# Reading a Nanobody Interface on a Salinicoccus Thioesterase

A phenylalanine on a helix of this Salinicoccus thioesterase sits at the centre of the binding site, flanked by a proline, acidic side chains and a lysine-bearing loop. The binder is a nanobody, numbered sequentially along its chain rather than by an antibody scheme. Every structure and outcome here is a computed prediction, not a laboratory measurement.

Target sequence: METIKTENGVVIEYPAGCGNAPRKFFLVEAVAAVLEKDGPFLEGAVTEEAQLPEIPGDIEKITMNSIITHGKDAAMECTLHFQSRASLEAGIFVTFKSAGKNVIRRVNIFRKAAE

Starting nanobody: QVQLVESGGGLVQAGGSLRLSCTASGRTDSIDAMAWFRQAPGKEREFLATVTWRYDMTYYMDSVKGRFTISRDKGKNTVYLQMDSLKPEDTAVYYCTALDFLDIDLRYWGQGTQVTVSS

A model of the two together, with the target as the first chain:
């Protein structure tokens, strides 16, 4: 696992070797941009039709357990770690506008039900 | 619209070290990642390492991992390649590149700098 830290202090862990695919590095940076509310990045990287999910303000770490890309589609299995509550496991599915440009057209998040 | 200028190449004995620099100018706000490639005589261009501009994520090919270190200085629009434990097989022209994530097929290239490692 490799680690980065956003400017607002959220830790992101991601799989080693993501850098052999520029789209995977883009996805890690897109997660960071969402957590930081980086408007300039997101205006270029996300279409107006894409409905980005609201992100809880109490996330302290995201573990990106796996990142899979194929054509214009991607999926990420993540664990969201919170300051004062139980972690959540989520599947994040992304559709790009095309295979050759990193512009996100659609995001779907599926969360594991609490037990 | 991005110009890249490499420097720091030269002749070094095997086992030695060199530090390459690459300074970007022009539309540098469009740069999302920078990388180093090399091309030895008679061989295809080889990717070596990359660093992302915003979050400093790095990746290395196995052939250079542990010997080469990529780093960047955002304030100077500069990427570096620290090359340690150099071998004669590292002799090549080294190229700096820059990538805009919004168009992954568009990569800017420098003119290259020669590194020669003598035995």

That phenylalanine is target F25, initially contacted by T52, M57 and Y59 of the binder's CDR2. Each design makes substitutions in the running best and is compared with it.

## The rim of the site: CDR3 and CDR2

The first design is L102->A, shortening a CDR3 leucine that rests against target G44. It produces a predicted loss in binding. No reliable bound arrangement emerges, so the leucine may help steady the loop in this setting.

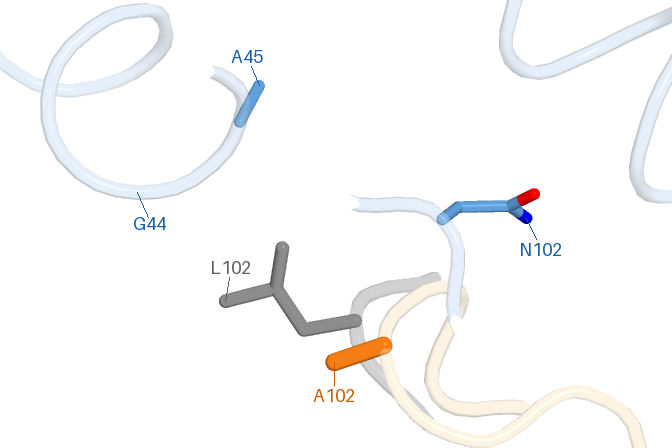
L102->A near target G44, A45 and N102, with the old side chain gray, the new one orange and target residues blue. Dashes in these pictures mark polar contacts in a single prediction; only those that persist from model to model count as bonds in the text.

In CDR2, Y55->F removes the hydroxyl from a ring that lies against target I4, E29, A32 and E36 and hydrogen-bonds to E36. The resulting binder is predicted to grip more firmly and becomes the running best. F55 retains I4, E29 and A32. Binder R54 gains a salt bridge to target E7, while binder T52 loses its hydrogen bond to E29 and binder D103 its salt bridge to K101. A nonpolar ring may suit this partly hydrophobic patch better.

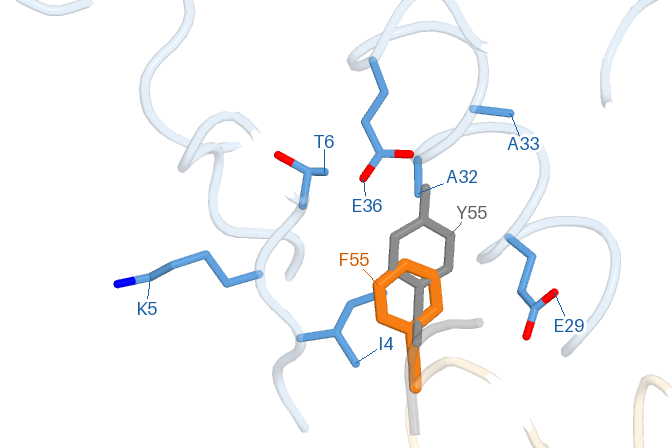
Y55->F among target I4, E29, A32 and E36.

T52->K + I104->V alters both loops. T52 touches target F25, while I104 lies against target G100 and shares a backbone hydrogen bond with it. The modelled interface is much less stable, with no dependable placement. A long, charged lysine may fit poorly beside F25, but the two effects cannot be separated.

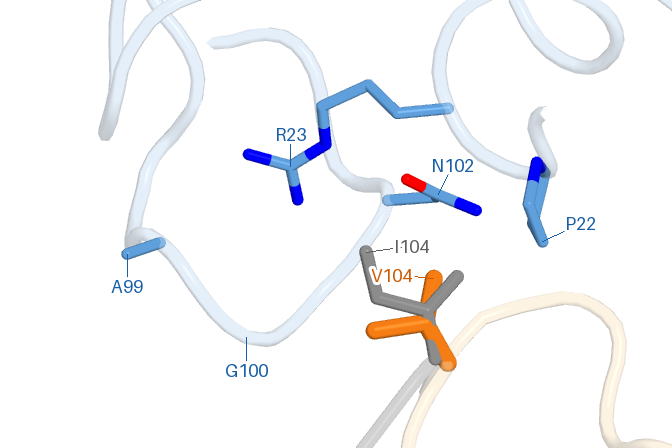
I104->V near target R23, G100 and N102.

## CDR2 against the helix and strand

F55->N puts a small polar amide in place of the ring touching target I4, E29 and A32. Predicted binding is greatly weakened, and the binder finds no settled position. Asparagine probably cannot cover the same nonpolar surface.

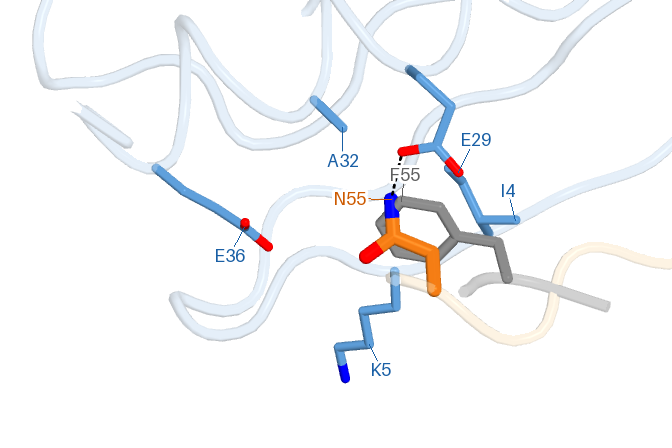
F55->N facing target I4, E29 and A32.

F55->W offers those same target residues a larger ring. This is predicted to reduce affinity. W55 keeps the old contacts and reaches target T6 and E36, but binder R54 loses its salt bridge to E7. The added bulk may disturb its neighbour, so more contact need not mean a better interface.

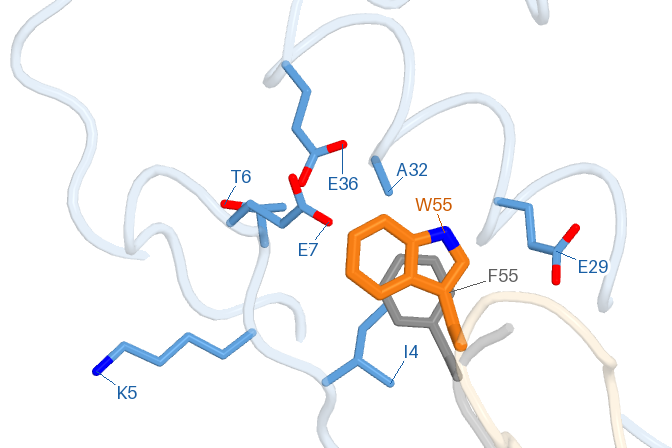
F55->W with target I4, T6, E7, E29, A32 and E36.

F55->V presents a short, branched hydrocarbon to that patch. It produces a large predicted loss in binding and leaves the complex poorly defined. Hydrophobicity alone seems insufficient: the position appears to favor a flat ring of about phenylalanine's size.

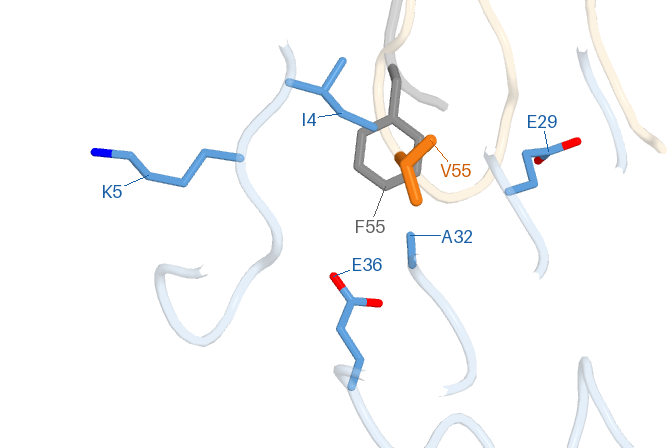
F55->V beside target I4, E29 and A32.

T52->S removes a methyl group from the threonine touching target F25. This binder is expected to grip far less firmly, and its placement is uncertain. The methyl may fill a small space beside the ring or help hold CDR2 in shape.

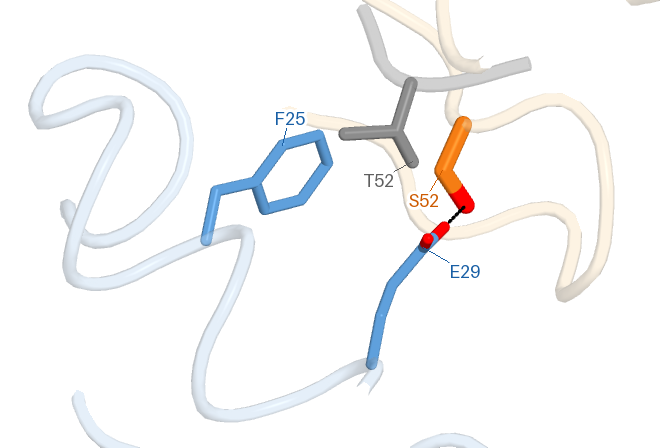
T52->S next to target F25 and E29.

## Around the target's proline and lysine loop

L102->A + I104->L changes two CDR3 residues. In the running best, L102 contacts target G44 and A45, and I104 meets G100 through packing and a backbone hydrogen bond. The modelled interface is plausibly more stable, and both substitutions are carried forward.

A102 now only grazes target G100, K101 and N102. L104 keeps the G100 interactions and adds target R23 and N102, while binder D103 regains its salt bridge to K101. Leucine's different branching may let the loop settle closer. L102->A alone fared worse in the starting binder, but I104->L is never tested alone, so the gain belongs to the pair.

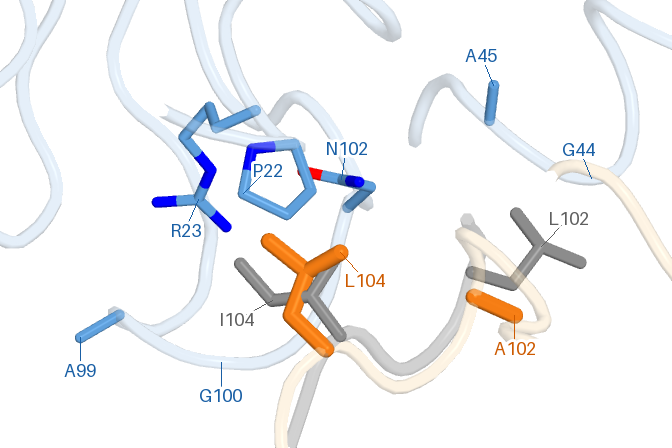
I104->L + L102->A with target R23, G44, A45, G100 and N102.

L99->A trims the CDR3 leucine resting on target P22. Predicted binding is sharply weakened. A99 makes no lasting target contact, and binder D103 no longer packs against K101. Alanine is probably too short to cover the proline's nonpolar ring.

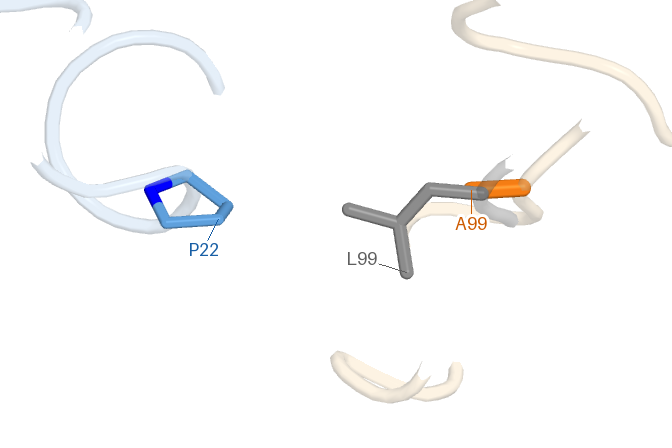
L99->A opposite target P22.

A33->L lengthens a CDR1 residue that has no consistent contact with the target. The substitution is predicted to enhance affinity and joins the running best. L33 reaches target P22, plausibly burying more of the ring that binder L99 already touches.

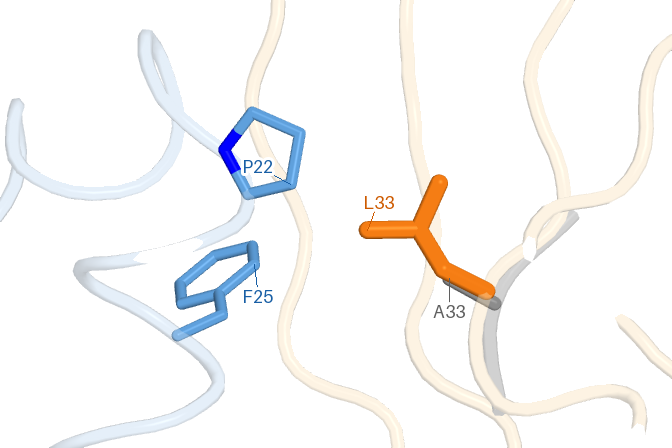
A33->L near target P22 and F25.

## CDR2 across the central phenylalanine

R54->N + Y59->M replaces an arginine forming salt bridges with target E7 and E36, and a tyrosine lying along target G17, G19 and N20. The pair produces a large predicted loss in binding, with no convincing complex. Losing either the positive charge or the flat ring against a glycine-rich stretch could be responsible.

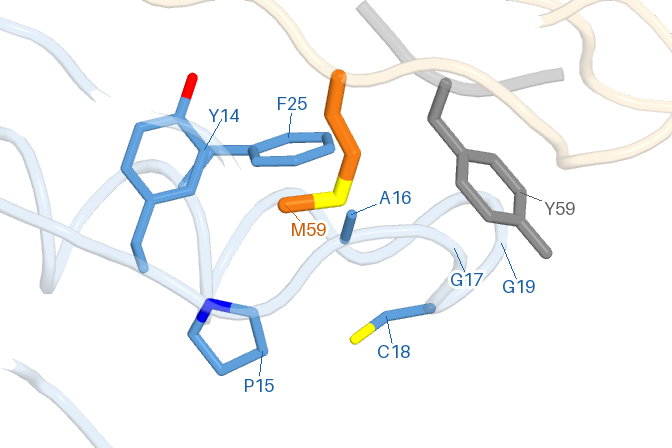
Y59->M beside target G17, G19 and F25.

M57->Y replaces a methionine nestled among target I4, Y14, F25, V28 and E29. The predicted grip is far weaker, and no clear binding arrangement appears. Flexible methionine can probably follow this largely hydrophobic hollow in a way that a rigid ring cannot.

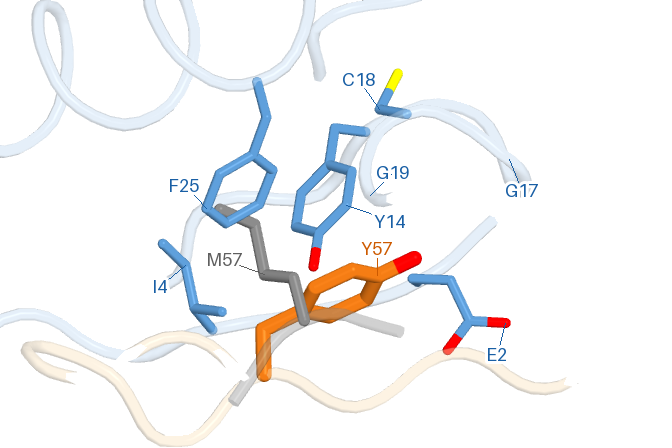
M57->Y among target I4, Y14 and F25.

T52->V + D105->E swaps a hydroxyl for a methyl beside target F25 and lengthens a CDR3 aspartate that just brushes target G100. The computed interface is much less stable, and its geometry is unresolved. Position 52 may need both threonine's hydroxyl and its methyl, although E105 could also account for this result.

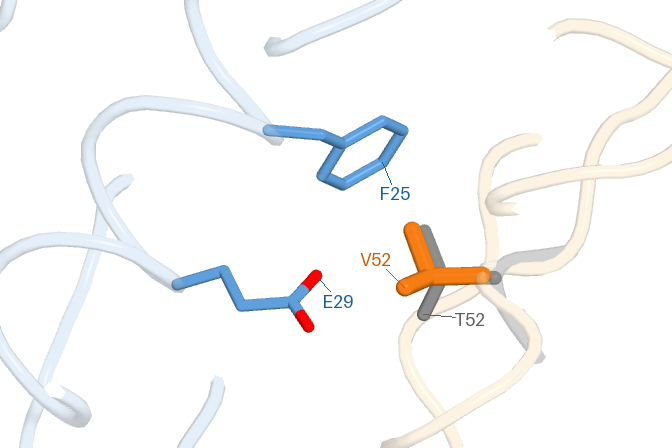
T52->V facing target F25 and E29.

## CDR3 and CDR1 along the helix and loop

D103->Y replaces the aspartate that lies against target K101 and forms a salt bridge with it. Binding is predicted to be greatly weakened. Y103 still touches the lysine but offers no opposite charge, and binder L33 loses contact with P22. The charge pair may help position the wider interface.

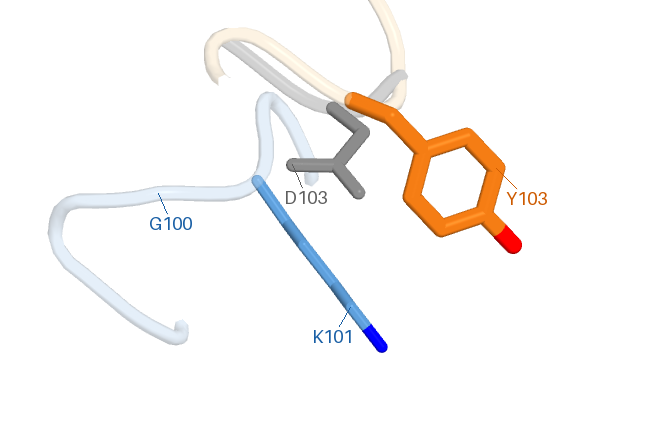
D103->Y beside target G100 and K101.

F101->P removes a CDR3 ring that contacts target F25, F26 and E29, at a position with a backbone hydrogen bond to target N102. The predicted reduction in affinity is large. The hydrogen bond survives, but the packing disappears, as does binder R54's salt bridge to E7. Proline probably lacks the reach to meet the two target rings.

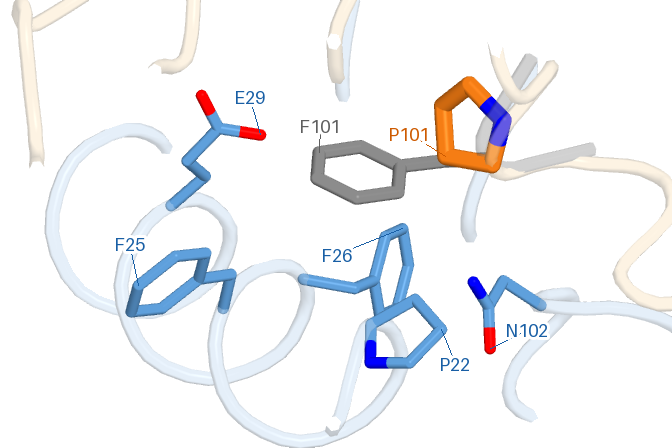
F101->P with target F25, F26, E29 and N102.

L33->Y places an aromatic ring where leucine touches target P22. It produces a predicted loss in binding. Y33 contacts P22 and F25 and hydrogen-bonds to the backbone of target G19, while binder T50 gains contact with G19 and binder F101 with P22. These added contacts do not explain the loss.

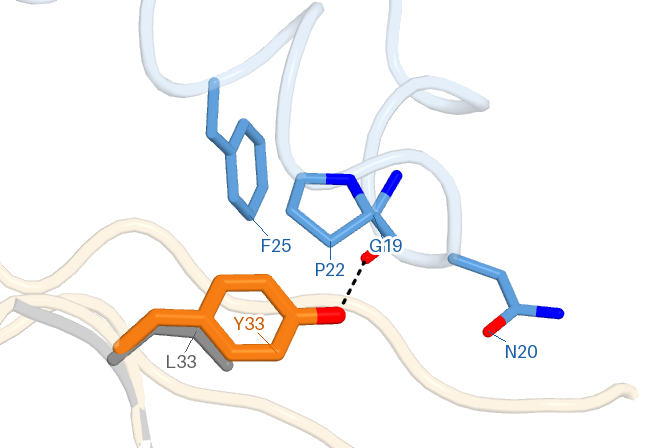
L33->Y near target G19, P22 and F25.

## The assembled interface

The best design carries A33->L + Y55->F + L102->A + I104->L. It is predicted to bind far better than the starting nanobody, with a confidently modelled interface.

Final nanobody: QVQLVESGGGLVQAGGSLRLSCTASGRTDSIDLMAWFRQAPGKEREFLATVTWRFDMTYYMDSVKGRFTISRDKGKNTVYLQMDSLKPEDTAVYYCTALDFADLDLRYWGQGTQVTVSS

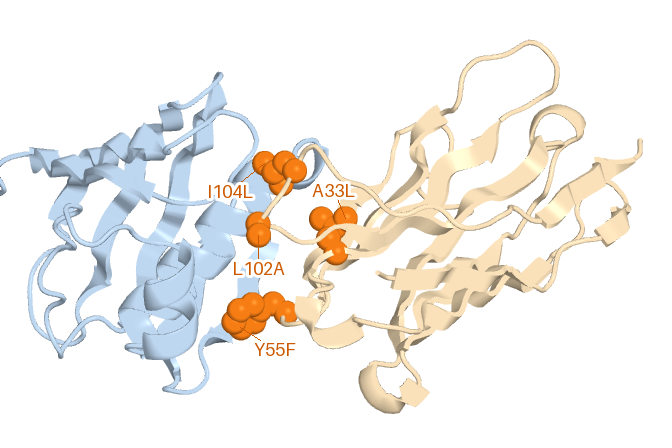
The whole final complex, with the target pale blue, the binder pale orange and side chains that differ from the start as orange spheres.

## What this target wants

The predictions favor closely fitted nonpolar contacts along the target helix. On the binder, that means leucines at 33 and 99 for P22, threonine at 52 beside F25, phenylalanine at 55 over I4 and A32, flexible methionine at 57, and phenylalanine at 101 against F25 and F26.

At the edges, they favor an acidic residue at binder position 103 for target K101, and L104 together with A102 along the G100 loop. Binder R54, facing target E7 and E36, and Y59, along the glycine-rich stretch, appear worth keeping, though they are only tested together.

The predictions argue against shrinking the side chains at binder positions 52, 55, 99 or 101, introducing bulky rings at 33 or 57, enlarging the ring at 55, or removing the charge at 103. Fit appears to matter more than added contact.